Biochemist: The site on this bacterial glycosyl transferase mixes greasy and aromatic helix faces with lysines and glutamines. How does an 89-residue minibinder cover the oily parts while satisfying the polar groups?

The target sequence is: MSFQKVDIFSIPYAVVNYDSAALEIIEQAKNKTSYAVYALPVHGVVENKQNPSFAEAVKKADMIVPDGQPIRWAMNNFHKVGLKDRVYGPLLTLRVLAEANDLGLNVYVYGGATEETLEKFVAFIQNHYPNVKICGKYREDKPDDNTLTPEMVNDAGTHILLVGRGCPKQEIWVASNKGKINAVMMAVGAAFAFHAGTIKQAPKWMQKNGLEWLYRLIQEPKRLFKRYFTTNSYFIWLVIQYKLFGKK

The starting binder is: SRKREIREKIKAILREVHDYLKENGPFADDPEFQDTLFDKELDALLAAIDGWDETLSEEELESKLDALEAMYDFVVGGGSFEAFEAALN

Structure prediction before any mutation:
Amino acid sequence: MSFQKVDIFSIPYAVVNYDSAALEIIEQAKNKTSYAVYALPVHGVVENKQNPSFAEAVKKADMIVPDGQPIRWAMNNFHKVGLKDRVYGPLLTLRVLAEANDLGLNVYVYGGATEETLEKFVAFIQNHYPNVKICGKYREDKPDDNTLTPEMVNDAGTHILLVGRGCPKQEIWVASNKGKINAVMMAVGAAFAFHAGTIKQAPKWMQKNGLEWLYRLIQEPKRLFKRYFTTNSYFIWLVIQYKLFGKK
Amino acid sequence: SRKREIREKIKAILREVHDYLKENGPFADDPEFQDTLFDKELDALLAAIDGWDETLSEEELESKLDALEAMYDFVVGGGSFEAFEAALN
């Protein structure tokens, strides 16, 4: 509610950065609001066009962050919103966990393609954010969408549920639980494998102070946007469509 | 007519962009998408362009053609990204 949304190829992207997204997420988490957060790159645009169930899930989202530089570029060029960077799901997750650590919030972790991935991600959170209370964990072993129930999440006193089932499954699952789970639900499957398999670590003083997210943000090469854009042929096609048929 | 002539140029360039991006595109993890959905998107766009004689002025059509030519130059080889970006606005 406290941020602008702009349409990019029928997806209402939030005009946010890491700080403003995290502050909104934390406010909703403290209130135990049933709140859906997606991080959608160009692949999410494709799913929205091809998959009616995903398109319905997009309609139920409260915050959709620009998870790719092509999305950021389009938001700036189509709507002049002045974003300085994308909001990458794995890094947003760290920014949120840093705030959750300061407040001692309850975090439930749902997903991971393997038990190893889930356990490593939970261990990563505990090591870097020791004041976060892991109030539950649940692995995605099979495509059985009924194994984690709203009651399990709610009874744990969850403030933030991290969902890692992969796009489009995680967004559809989150949407089906809007109004049933009284927590912020973040569909951030890439964060699970990314942090479970992290090769480079921030200096220990940054880790101790919850600044891992900042270390990772500084490492990201922004000068390569042109290269990302030119390797995304379908996105180029969509931009051409926008110019020919879109509103200026 | 002149409007029809401009419209058909737009369609021809759009077909060439589509074919180039289809052949050189990195959406490789879904070849069914490229072969089926992408072709149907082109067909729908070409059909919509056929109606532009009744909805757009000659100046609007010329502006779209100019923009599309700049974007085509970027896509297929010689044009700069800056020119592509400028053509968007």

Structural biologist: We can compare mutations in the binder. Every structure and binding effect here, however plausible, is computed rather than measured.

Biochemist: The first step combines E41L, K64F and M71L. What do the original residues touch?

Structural biologist: E41 hydrogen-bonds to target Y234, W237 and Q241, K64 to the backbone of target L244, and M71 rests on target I240 and K243. Predicted affinity falls sharply. No reliable pose emerges, perhaps because leucine and phenylalanine cannot supply those hydrogen bonds.

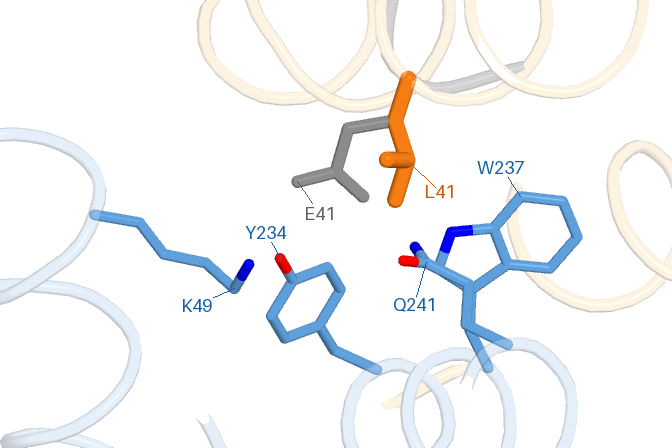
E41L overlaid on the earlier pose near target Y234, W237 and Q241, with the old side chain gray, the new orange and the target blue. These views use one predicted model apiece and draw its polar contacts as dashes; a bond that most other predictions lack is treated as absent in the text.

Biochemist: What about L45V, in helix 2 against target W237, Q241 and F245?

Structural biologist: Computed binding goes up, making this the working design. Valine keeps Q241 and F245 but leaves W237. Binder F84 gains target I240, while binder E41 loses its bond to Q241. A smaller hydrophobic side chain may let the helices settle better.

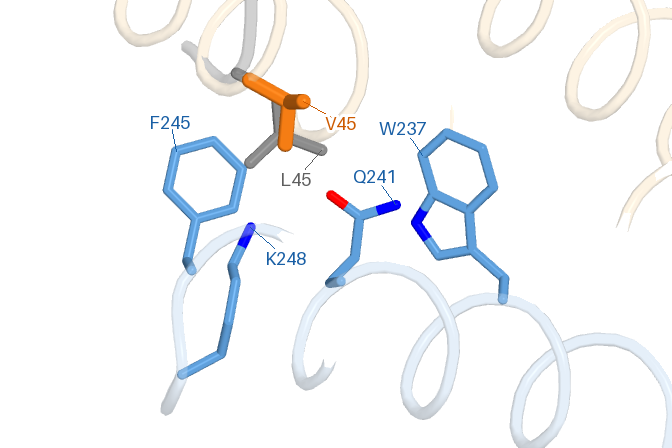
L45V beside target W237, Q241 and F245.

Biochemist: Next come L21V, F27Y and L37I?

Structural biologist: L21 touches target W237, loop residue F27 target T230 and Y234, and L37 target Q50 and Y234. The trio is expected to enhance affinity and joins the working design. V21 meets target S233 and Y234, I37 target K49 and Q50, and Y27 covers target V46 and Y234 while hydrogen-bonding to H43. Binder E41 gains a salt bridge to K49. The added polar pairings may help, though no mutation is isolated.

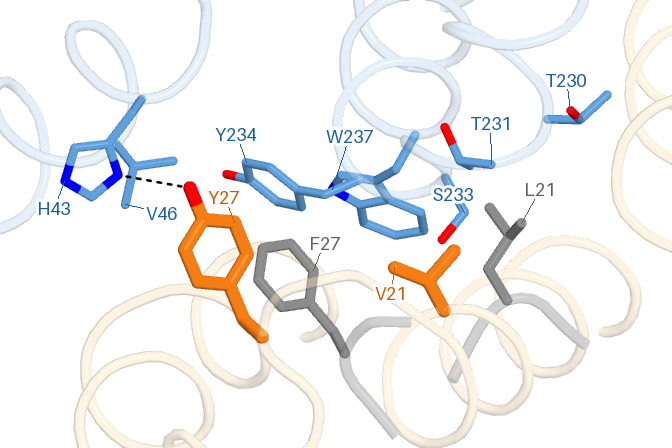
F27Y and L21V near target H43, V46, S233 and Y234.

Biochemist: And I6L, in helix 1, with no stable target contact?

Structural biologist: Predicted binding is essentially unchanged, so it is set aside. Leucine also stays off the target.

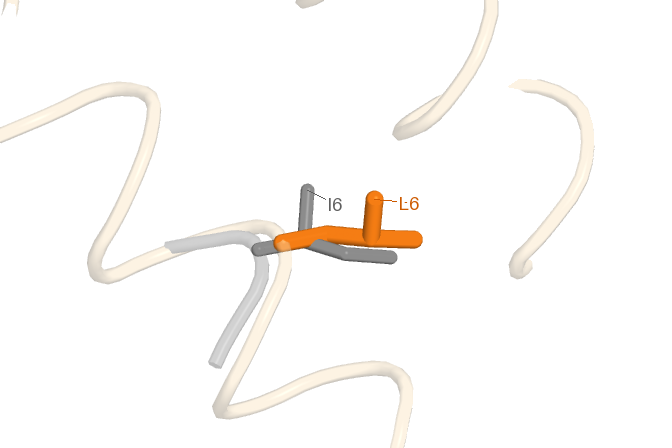
I6L, with no target residue close enough to draw.

Biochemist: Suppose I6L comes with D35K and G77N, which also lack lasting contacts.

Structural biologist: Predicted affinity rises, and the working design takes all three. None engages the target, so contacts don't explain it. Since I6L alone is neutral, the other mutations or the combination presumably matter.

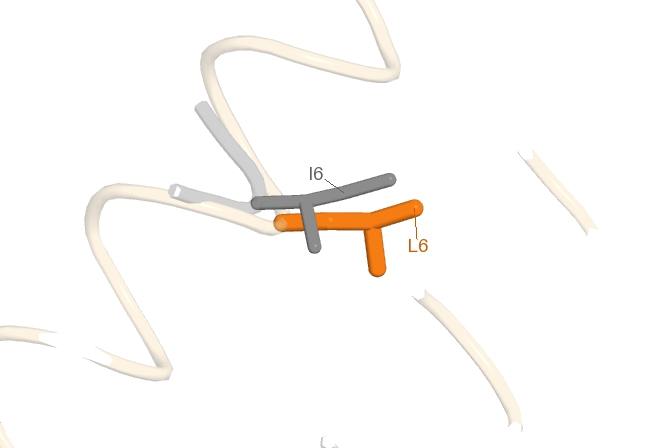
I6L, with no target residue in drawing range.

Biochemist: How about V21L, Y27T and M71E?

Structural biologist: V21 lies on target S233 and Y234, Y27 bonds to target H43, and M71 covers target I240 and K243. This set is expected to hurt badly. The binder has no dependable placement. Threonine probably cannot reach H43, and glutamate may suit I240 poorly.

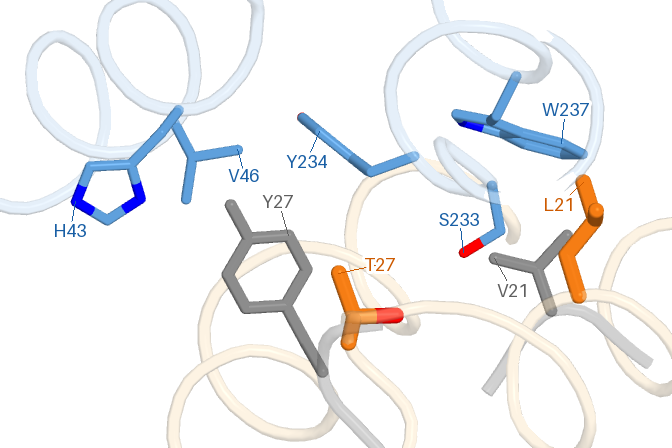
Y27T and V21L near target H43, V46 and Y234.

Biochemist: Then E32I, M71Q and F81Q?

Structural biologist: E32 grazes target Q50, M71 still covers target I240 and K243, and F81 sits against target W73, K226 and F229. Computed binding goes down steeply. I32 makes no lasting contact, Q71 keeps only I240, and Q81 touches target W73 and F225. Amides likely replace hydrophobic cover poorly. The working design stands.

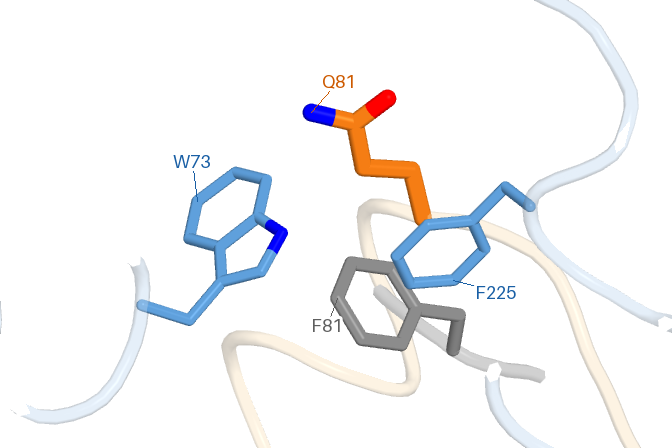
F81Q near target W73 and F225, with the old binder overlaid on the new pose.

Biochemist: What happens with E41D, L42F and A87L?

Structural biologist: E41 links target K49, Y234 and W237, L42 touches W237, and A87's backbone bonds to target K243. Predicted binding is greatly reduced. With no trustworthy pose, I can only suggest that aspartate is too short or the larger residues crowd the interface.

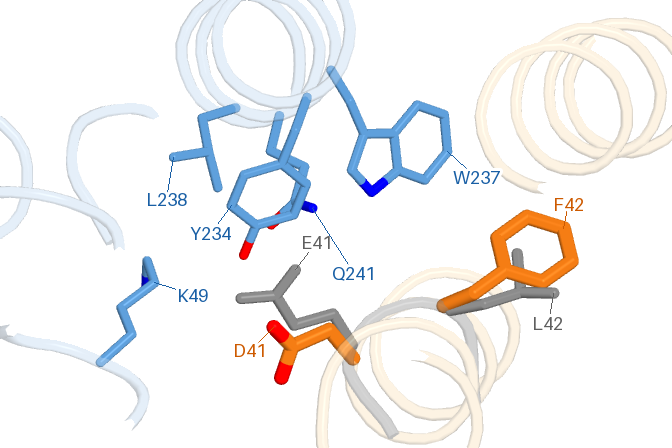
E41D and L42F near target K49, Y234 and W237.

Biochemist: N89D changes the binder's tail, which hydrogen-bonds to target N77 and K80.

Structural biologist: Predicted affinity holds about level, and N89 stays. Aspartate only brushes target K80 and K243, suggesting that those hydrogen bonds contribute little.

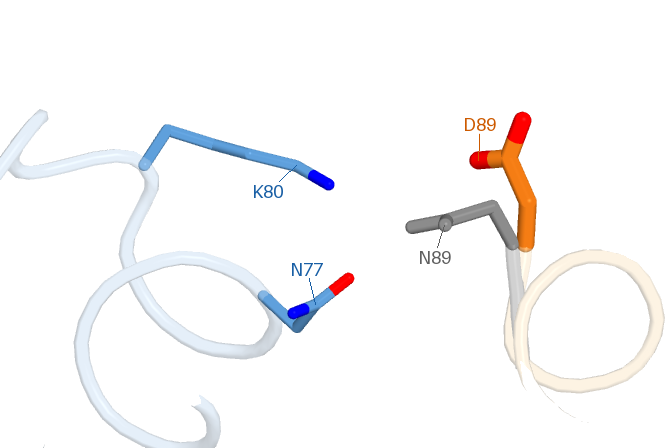
N89D beside target N77 and K80.

Biochemist: And G78D, L88E and N89Y together?

Structural biologist: G78 skims target K226, N89 has those same bonds, and L88 nestles among target W73, N77, F78, V239, Y242 and K243. The combination is expected to reduce affinity and is dropped. D78 forms a salt bridge with K226 and Y89 leans on K243, but E88 disengages. Losing the leucine's packing probably outweighs the gains.

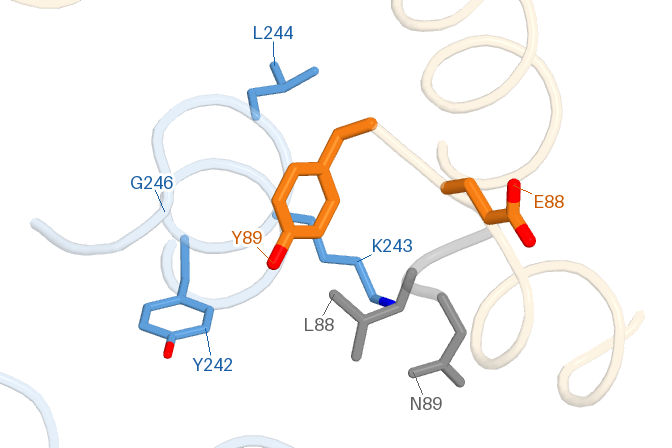
L88E and N89Y near target Y242 and K243, with the old binder overlaid on the new pose.

Biochemist: What of F38Y, E41L and K64F?

Structural biologist: F38 and E41 both meet target Y234 and W237, E41 also pairs with target K49, and K64 bonds to target L244's backbone. Predicted affinity drops heavily, leaving no credible pose. E41L and K64F recur from the first step, again implicating lost polar bonds.

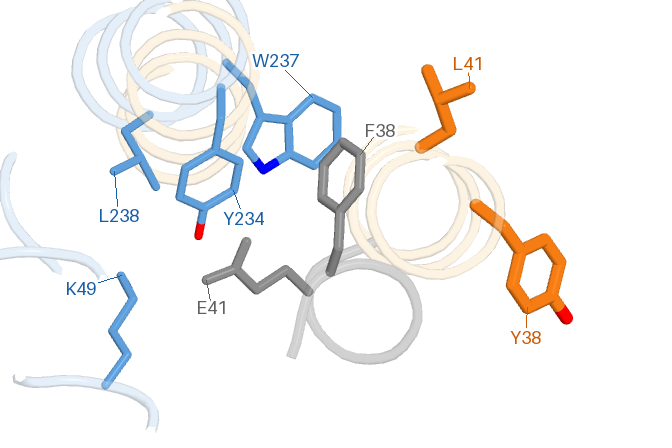
E41L and F38Y overlaid on the earlier pose near target K49, Y234 and W237.

Biochemist: Now Y27G, I37F and V45N?

Structural biologist: Y27 contacts target H43, V46 and Y234, I37 target K49 and Q50, and V45 target Q241 and F245. Computed binding goes far down. G27 loses contact, F37 touches K49 and Y234, and N45 hydrogen-bonds to target Q241 and K247. Binder E41 loses its salt bridge and its Y234 bond. The new bonds apparently cannot repay these losses.

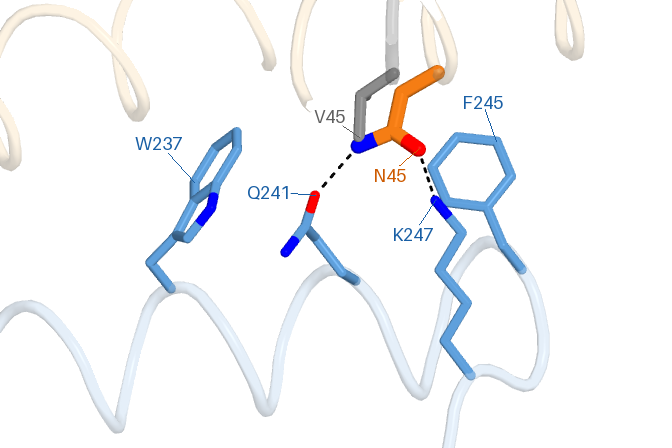
V45N near target Q241, F245 and K247.

Biochemist: Consider E41S, A67L and L88K.

Structural biologist: E41 holds its polar network, A67 touches target K243, and L88 fills the hollow by target W73 and F78. These are expected to hurt severely. No convincing complex forms. Serine likely falls short of target K49, and lysine brings charge to a greasy spot.

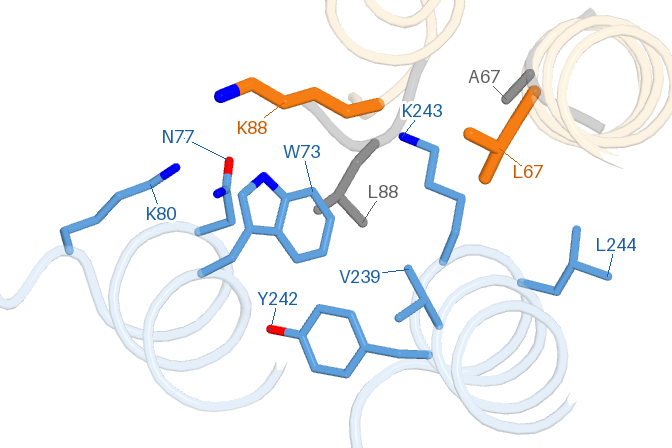
L88K and A67L overlaid on the earlier pose near target W73, Y242 and K243.

Biochemist: What does E41R do alone, given the glutamate's bonds to target K49, Y234 and W237?

Structural biologist: Predicted binding is much reduced, so E41 stays. Arginine hydrogen-bonds to target Q241, but loses those partners and puts positive charge beside K49. Together with the leucine, aspartate and serine variants, this suggests that both negative charge and reach matter.

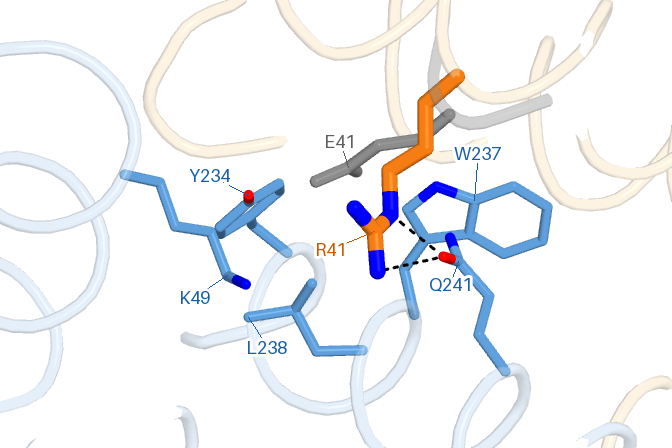
E41R near target K49, Y234, W237 and Q241.

Biochemist: And V21I, P26A and I37Y?

Structural biologist: V21 touches target S233 and Y234, P26 also Y234, and I37 target K49 and Q50. Predicted affinity falls, so they are left out. I21 shifts from Y234 to target W237, A26 makes only glancing contact, and Y37 hydrogen-bonds to Y234. Binder Y27 loses target H43, so a disturbed loop may be responsible.

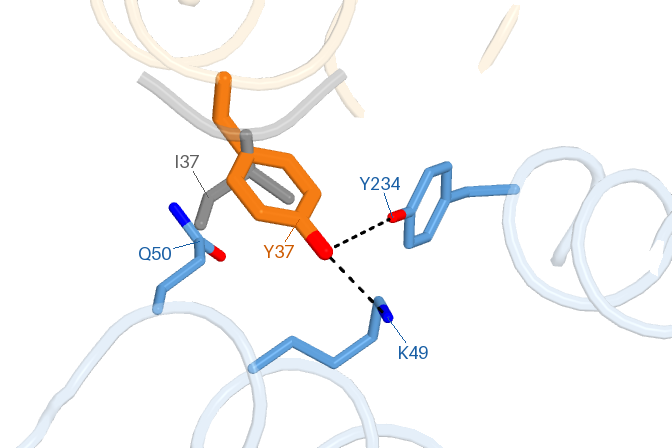
I37Y near target K49, Q50 and Y234.

Biochemist: How do E32F, F38Y and L88A fare?

Structural biologist: E32 brushes target Q50, F38 spans target Y234 and W237, and L88 occupies its hollow. They are expected to reduce affinity substantially. F32 rests on Q50, but Y38 keeps only Y234, A88 only target W73, and binder L42 leaves W237. Thinner hydrophobic packing is the likely cost.

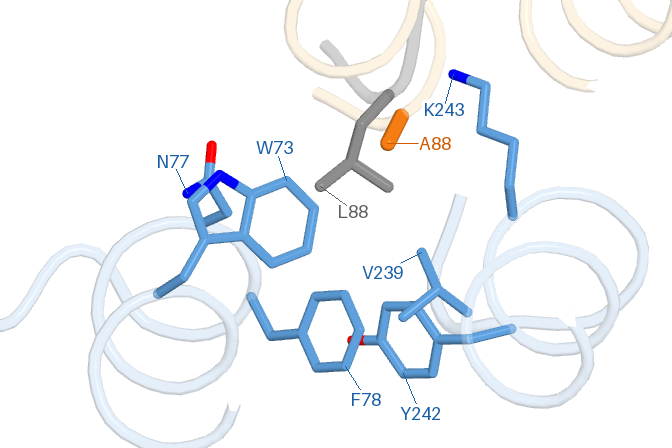
L88A near target W73, F78, V239 and Y242.

Biochemist: What about Y27D, F38Y and W52A?

Structural biologist: Y27 reaches target H43 and V46, F38 target Y234 and W237, and W52 target L244 and F245. Computed binding goes down drastically. The placement is uncertain, plausibly because two large rings are removed. F38Y never appears alone, so its share is unknown.

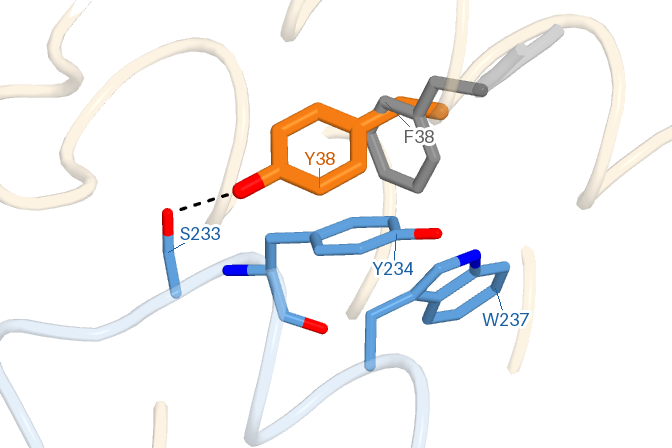
F38Y near target S233, Y234 and W237.

Biochemist: And K64W, where the helix 3 lysine touches target L244 and bonds to its backbone?

Structural biologist: Predicted binding is strongly reduced. Tryptophan lies against target K243 and L244 without that bond, and binder L14, Y27 and I49 each lose contacts. As with the K64F variants, a bulky ring seems a poor substitute for lysine's amine.

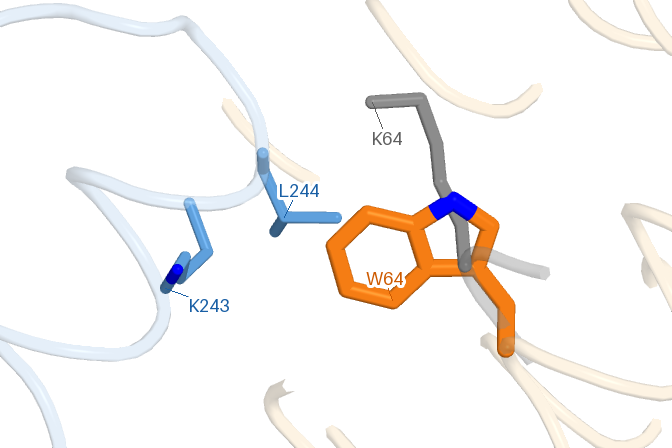
K64W beside target K243 and L244.

Biochemist: Which design comes out best overall?

Structural biologist: The working design from step five, carrying I6L, L21V, F27Y, D35K, L37I, L45V and G77N. Its predicted binding is greatly improved over the start, and its modelled interface is confident.

Its sequence is: SRKRELREKIKAILREVHDYVKENGPYADDPEFQKTIFDKELDAVLAAIDGWDETLSEEELESKLDALEAMYDFVVNGGSFEAFEAALN

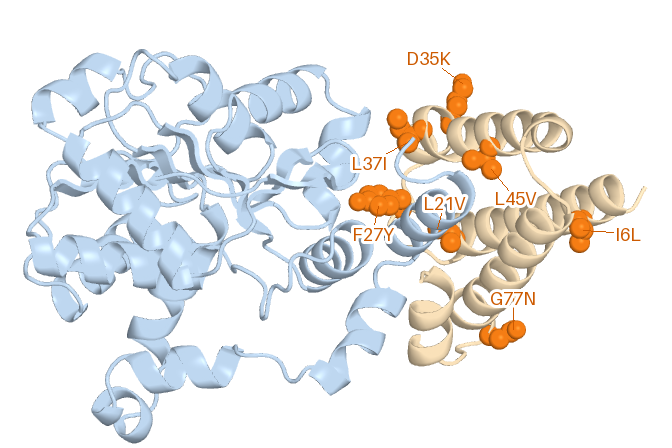
The final complex, with the target pale blue, the binder pale orange and side chains that differ from the start as orange spheres.

Biochemist: So what does this target want from a binder?

Structural biologist: The predictions favor broad hydrophobic cover with well-placed polar partners. Single mutations give the clearest evidence: glutamate at binder position 41 for target K49, Y234 and W237, lysine at 64 for the backbone of target L244, and a compact valine at 45 against target Q241 and F245.

Grouped mutations suggest, less firmly, tyrosine at 27 for target H43, and V21 and I37 nearby. They also support keeping binder F38 on target Y234 and W237, W52 on target L244 and F245, M71 on target I240, and F81 and L88 around target W73. The predictions discourage positive charge near target K49, bulky rings at binder position 64, and shrinking those hydrophobic anchors or making them polar, even when new bonds appear elsewhere.